Student: The target is an HdeA/HdeB family protein from Roseobacteraceae: MRNLTIASCLSLVVLSSPVFADKAEECQLQADIVTRATELRIERNSQKKTLEIMTSGEDEAVAEAYIGAVPAIVDWIYTLKRKELKQEVGPGESYYSSCVAQ

The starting nanobody is: DVQLVESGGGLVQAGGSLRLSCAASGFTFYDLGAYWGRQAPGKGREWVSGISYDGSLKAYASSVKGRFTISRDNAKNTLYLQMNNLKPEDTALYYCARFSSRLSGGGTDAETHWGQGTQVTVSS

Predicted complex (target, then binder):
Amino acid sequence: MRNLTIASCLSLVVLSSPVFADKAEECQLQADIVTRATELRIERNSQKKTLEIMTSGEDEAVAEAYIGAVPAIVDWIYTLKRKELKQEVGPGESYYSSCVAQ
Amino acid sequence: DVQLVESGGGLVQAGGSLRLSCAASGFTFYDLGAYWGRQAPGKGREWVSGISYDGSLKAYASSVKGRFTISRDNAKNTLYLQMNNLKPEDTALYYCARFSSRLSGGGTDAETHWGQGTQVTVSS
Repeated sequence: MRNLTIASCLSLVVLSSPVFADKAEECQLQADIVTRATELRIERNSQKKTLEIMTSGEDEAVAEAYIGAVPAIVDWIYTLKRKELKQEVGPGESYYSSCVAQ
Repeated sequence: DVQLVESGGGLVQAGGSLRLSCAASGFTFYDLGAYWGRQAPGKGREWVSGISYDGSLKAYASSVKGRFTISRDNAKNTLYLQMNNLKPEDTALYYCARFSSRLSGGGTDAETHWGQGTQVTVSS
């Protein structure tokens, strides 16, 4: 009996997942940026100052691979009403929940 | 109905230039910020540049700053990426994406890639 099976071909390329970062991790990294922009706006930094801080390369809340997301996120956060920024479930947490549900 | 179609990729020698375009349709382009991402085989996705809805705010990953320029033409619903002084490590599938801002009254799209992307290959 030869089980030369190719089972070995299990190459398994179950590699499909690794092509992209884990969805939850991607969503969390984006939500961290949303939360950071929210904090800076609550502290009454101007939109331009917030952008400077978050794109400096020294803001730990902004993963380097995601720095390109900052202008769009800051743009959005600076259009919100102050009560929306200060909700108990803030913009970052709401963002994460919506992101992972997609 | 919502579409983003990337074009302008190709094979280029190191030091060369390419200009990518992303044509948008099926949604209101000028309401939202947008960005370019890239992914090389076997590597994680990188968000190389973003631009605000009116083009007034731009950001670049350190790996491309000074070499790449993002821009948008809202009248034409088009996003651009000018890539200069290309390096072999810029080899990747490039795709454009929009950021959803509909937090209240609906969910948000965190990031969406539309279309197939456009391949950029930089030979040494």

Tutor: All structures and outcomes here are computed predictions, not measurements.

Student: Numbering each chain sequentially, what does I51L+A59D do to the binder?

Tutor: In CDR2, Ile51 grazes target Pro71 and Ala59 packs against it. The mutant ranks far lower than the parent sequence and has no reliable pose. Burying a charge beside proline may be costly, but either replacement could be responsible.

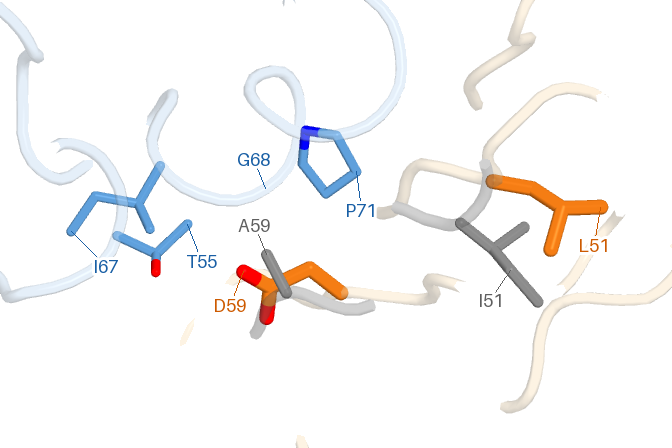
I51L+A59D near target Thr55, Ile67, Gly68 and Pro71, with old side chains gray, new ones orange and target residues blue. Each close-up shows one of several predicted models, with close polar atoms joined by dashes; the text goes by what most predictions agree on, which may be fewer bonds.

Student: And I51F alone?

Tutor: Ile51 has only that glancing contact, yet the mutant is predicted to bind far worse. Its placement is uncertain; perhaps the ring disturbs the nanobody's own packing.

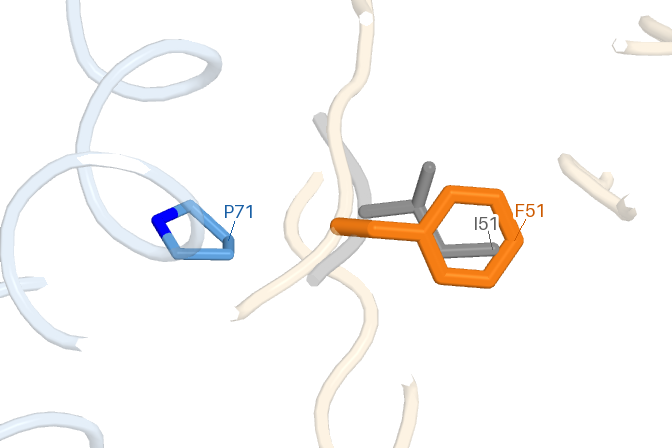
I51F laid onto the parent pose, near target Pro71.

Student: What about T108L in CDR3?

Tutor: Thr108 brushes target Ser98. The mutant ranks about level, so it isn't kept. Leucine meets target Leu80 and its backbone hydrogen-bonds to target Ser94, without evident benefit.

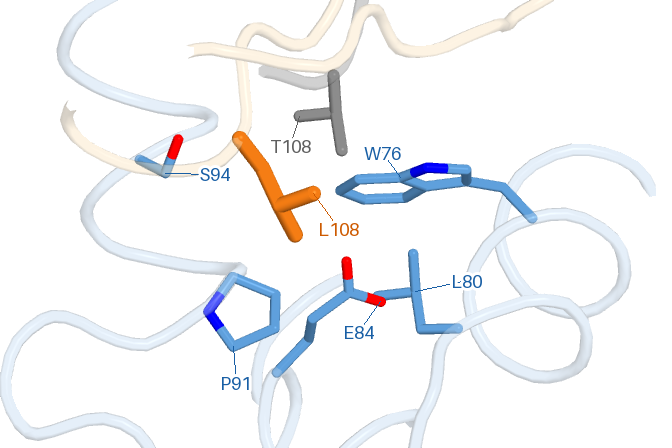
T108L, with the old binder laid onto the new pose, near target Leu80 and Ser94.

Student: How does A59M+A110T fare?

Tutor: Ala59 rests on target Pro71, and CDR3's Ala110 on target Tyr95. The pair is expected to reduce affinity greatly, and no dependable pose emerges. Either site may lack room for a larger residue.

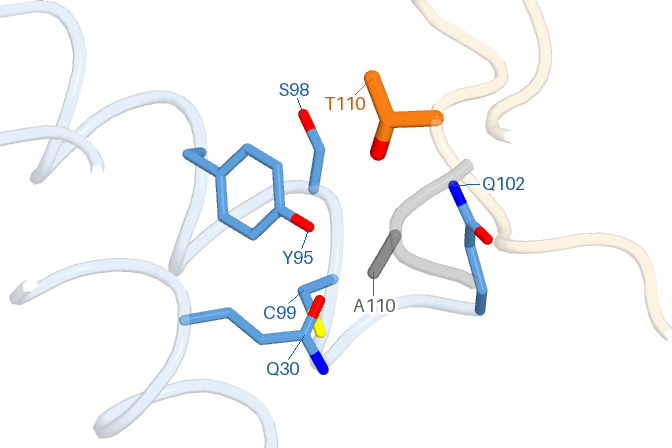
A110T laid onto the parent pose, near target Tyr95 and Ser98.

Student: And A59L by itself?

Tutor: This isolates the alanine against target Pro71. The mutant is expected to be a much weaker binder, with no settled pose. Since leucine is also nonpolar, size is the likely problem.

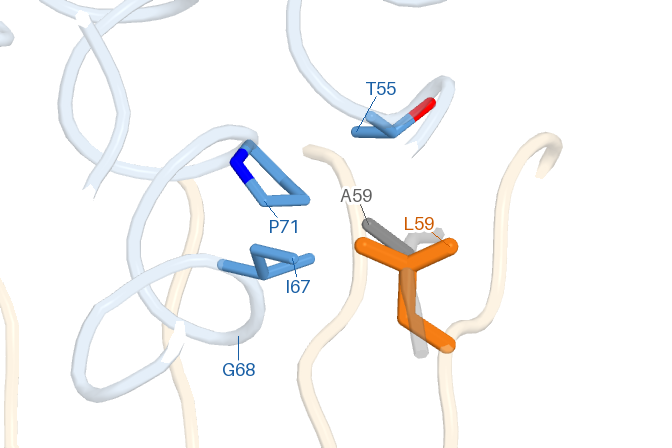
A59L near target Thr55, Ile67, Gly68 and Pro71.

Student: What about A59R+S101A?

Tutor: Besides Ala59 on target Pro71, this changes CDR3's Ser101, which lies against target Trp76. It ranks lower and cannot be placed reliably. Crowding at 59 would fit again, though the effects aren't separated.

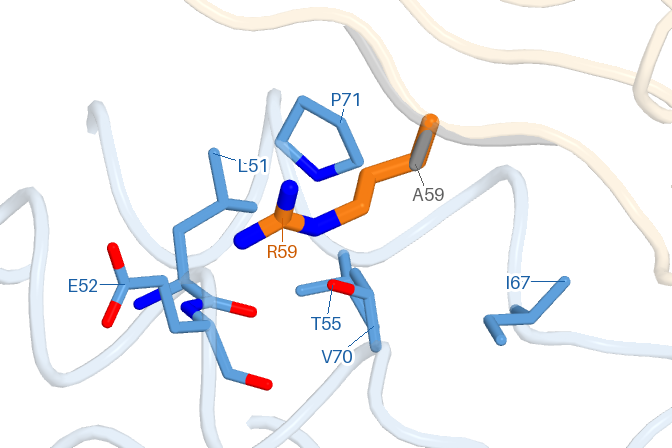
A59R laid onto the parent pose, near target Leu51, Thr55 and Pro71.

Student: What does G50Q do?

Tutor: CDR2's Gly50 shares a backbone-to-backbone hydrogen bond with target Gly68. Glutamine is predicted to diminish binding sharply. The pose is unresolved, but such closely paired backbones probably leave no space for it.

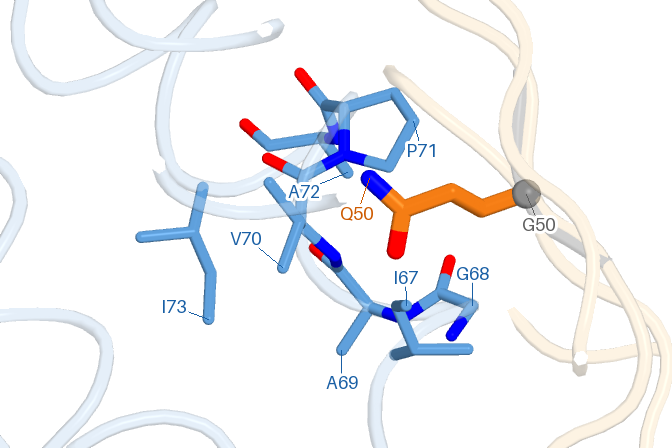
G50Q laid onto the parent pose, near target Gly68, Ala69 and Pro71.

Student: And G33D+E111K?

Tutor: CDR1's Gly33 skims target Ala72, while CDR3's Glu111 has no lasting contact. The mutant ranks far lower, without a trustworthy pose. Aspartate might crowd the helix or repel target Asp75, though the charge reversal at 111 could also matter.

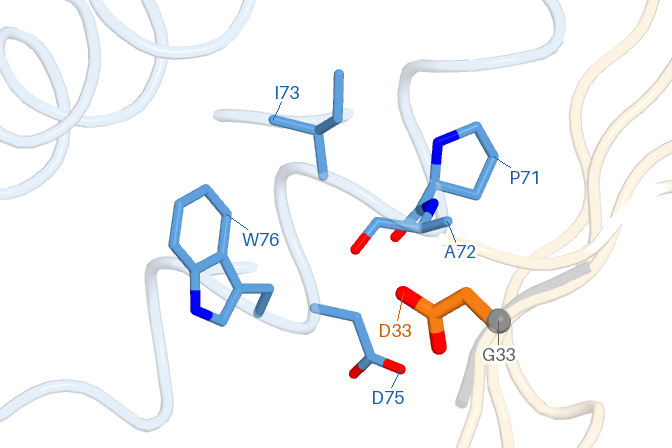
G33D laid onto the parent pose, near target Ala72 and Asp75.

Student: How about F99Q?

Tutor: CDR3's Phe99 nestles among target Ala72, Ile73, Trp76 and Tyr95. The mutant is predicted to bind far worse and has no convincing pose. A polar amide probably suits this hydrophobic patch poorly.

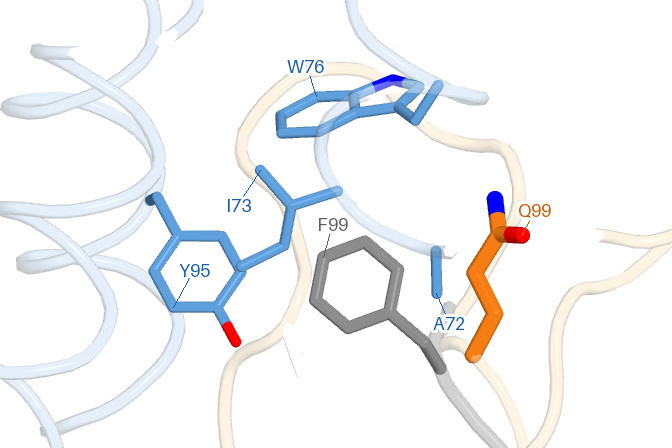
F99Q laid onto the parent pose, near target Ala72, Ile73, Trp76 and Tyr95.

Student: And F99L+S101F?

Tutor: Phe99 occupies that same patch, and Ser101 touches target Trp76. The pair is expected to enhance affinity, and this mutant becomes the parent sequence. Leu99 packs against target Ile73 and Trp76, and Phe101 against that same tryptophan. Both offer nonpolar contact, but neither can take the credit alone.

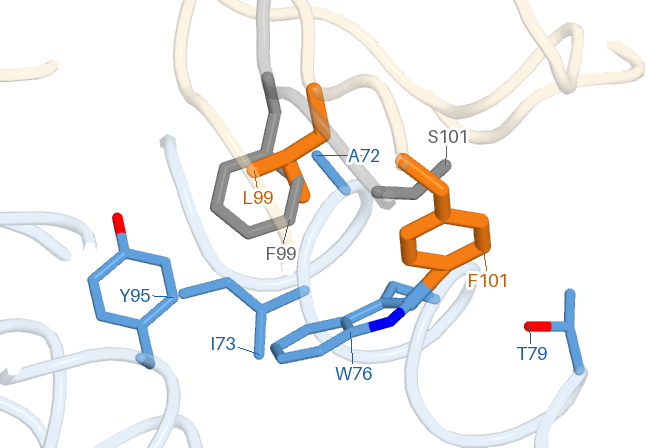
F99L+S101F near target Ile73, Trp76, Thr79 and Tyr95.

Student: What does D109F do?

Tutor: CDR3's Asp109 just reaches target Ser98. The mutant ranks lower. Phenylalanine finds no steady partner, although binder Ala59 gains contact with target Ile67. Leaving a greasy ring exposed may be the cost.

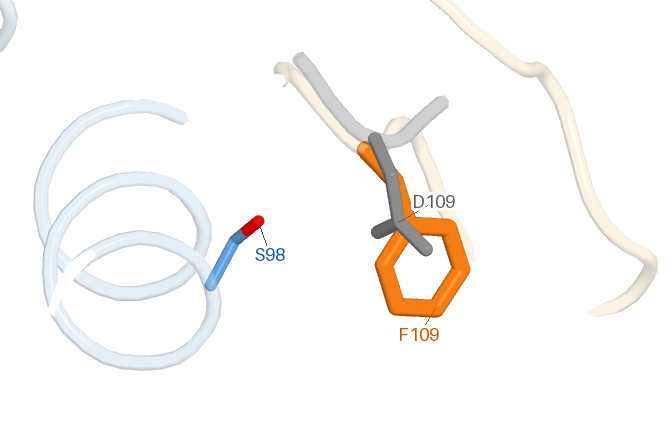
D109F near target Ser98.

Student: How does T112I fare?

Tutor: CDR3's Thr112 hydrogen-bonds to target Tyr95. Isoleucine is predicted to boost binding and joins the parent sequence. It packs against that tyrosine instead, suggesting that nonpolar contact serves better here. Binder Gly107 also gains a backbone hydrogen bond to target Trp76, and binder Thr108 meets target Glu84.

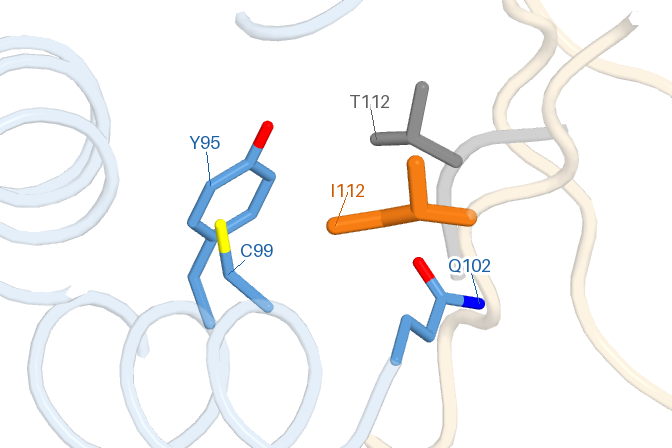
T112I near target Tyr95, Cys99 and Gln102.

Student: And F101S?

Tutor: In the current parent sequence, Phe101 only grazes target Thr79. With serine restored, the mutant is expected to be a much stronger binder and is carried forward. Ser101 hydrogen-bonds to target Trp76, while binder Gly107 loses its bond there. Binder Leu32 and Glu46 gain packing against target Asp75 and Ala65, respectively, and binder Trp47 hydrogen-bonds to target Gln30.

A small polar residue may let the whole face settle closer. This also hints that Leu99 drove the earlier paired gain, though the background has changed.

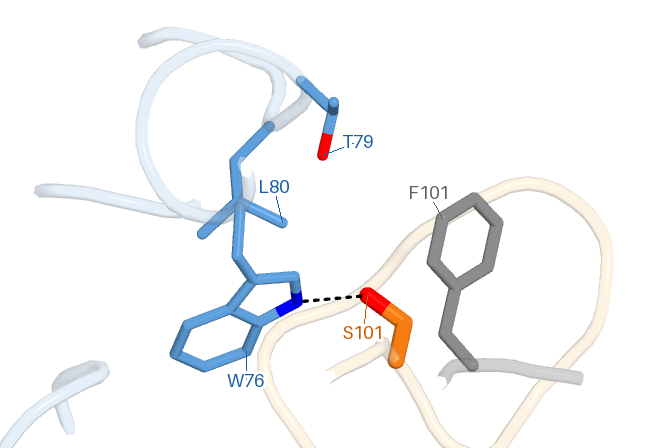
F101S near target Trp76, Thr79 and Leu80.

Student: What about K58T+D109F?

Tutor: CDR2's Lys58 has no persistent contact, and Asp109 now brushes target Ser94. The pair is expected to reduce affinity. Thr58 skims target Leu51 and Pro71, and Phe109 packs against target Val89 and Ser94.

Binder Thr108 trades its contacts with target Pro91 and Ser94 for hydrogen bonds to target Glu84 and Gln87, and binder Leu32 leaves target Asp75. The ring may displace the loop, but K58T could contribute.

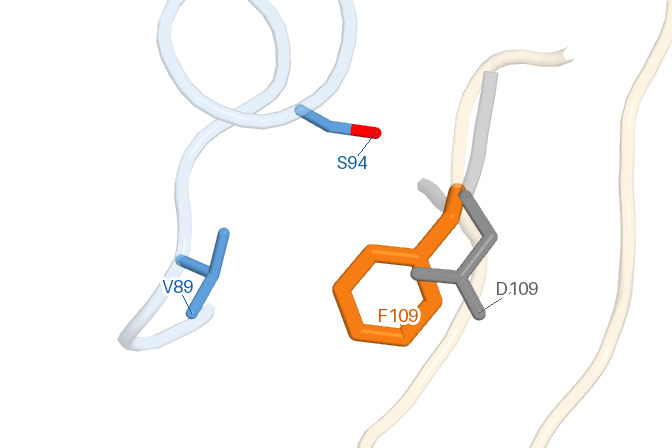
D109F near target Val89 and Ser94.

Student: And T108R+I112L?

Tutor: Thr108 lies against target Glu84 and Pro91, its backbone bonded to target Ser94. Ile112 contacts target Tyr95, Ser98, Cys99 and Gln102. The mutant is predicted to bind worse.

Arg108 packs against target Leu80 and Glu84, and hydrogen-bonds to target Gln87 and the backbone of Val89 and Gly90. Leu112 keeps only a backbone bond to target Gln102. Lost packing may outweigh the new bonds, though neither replacement is isolated.

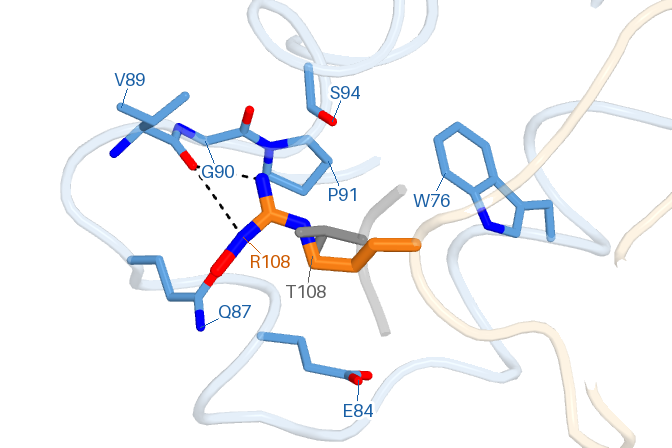
T108R near target Glu84, Gln87, Val89 and Gly90.

Student: What does L99P do?

Tutor: Leu99 now touches target Ile73, Trp76 and Tyr95. Proline is predicted to diminish binding. It trades target Tyr95 for Ala72, and the contacts recently gained by binder Leu32, Glu46 and Trp47 disappear. Its short, rigid ring may reshape the base of CDR3.

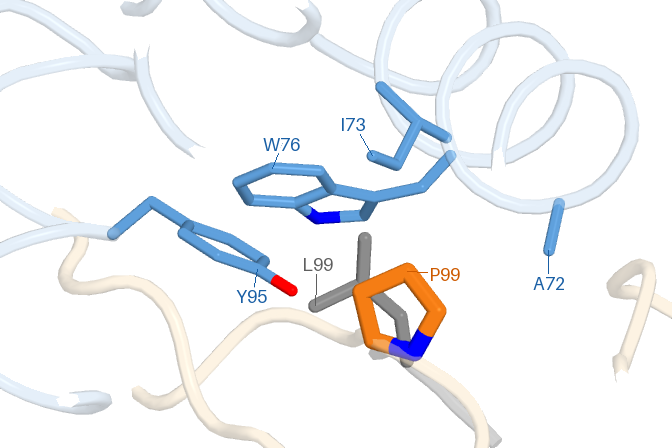
L99P near target Ala72, Ile73, Trp76 and Tyr95.

Student: Which sequence ranks highest overall?

Tutor: The one carrying F99L+T112I, with serine again at 101. It ranks far higher than the start, and its modelled interface is confident: DVQLVESGGGLVQAGGSLRLSCAASGFTFYDLGAYWGRQAPGKGREWVSGISYDGSLKAYASSVKGRFTISRDNAKNTLYLQMNNLKPEDTALYYCARLSSRLSGGGTDAEIHWGQGTQVTVSS

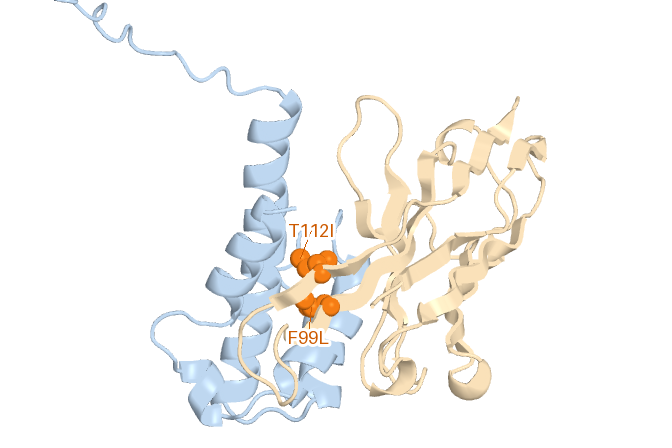
The final complex, with the target pale blue, the binder pale orange and the F99L+T112I side chains as orange spheres.

Student: So what does this target want from a binder?

Tutor: The predictions favor hydrophobic side chains at two CDR3 positions: leucine at 99 against target Ile73, Trp76 and Tyr95, and isoleucine at 112 against target Tyr95 and its neighbors. They prefer a small serine at 101, hydrogen-bonded to target Trp76.

Binder Gly50 and Ala59 are best left small beside target Gly68 and Pro71. Framework Trp47, never varied, adds packing and hydrogen bonds around target Gln30 and Gly68.

The predictions disfavor bulk at binder positions 50 and 59, phenylalanine at 51, 101 or 109, and glutamine or proline at 99. Keeping binder Gly33 and Ala110 small also looks prudent, though that rests on paired replacements.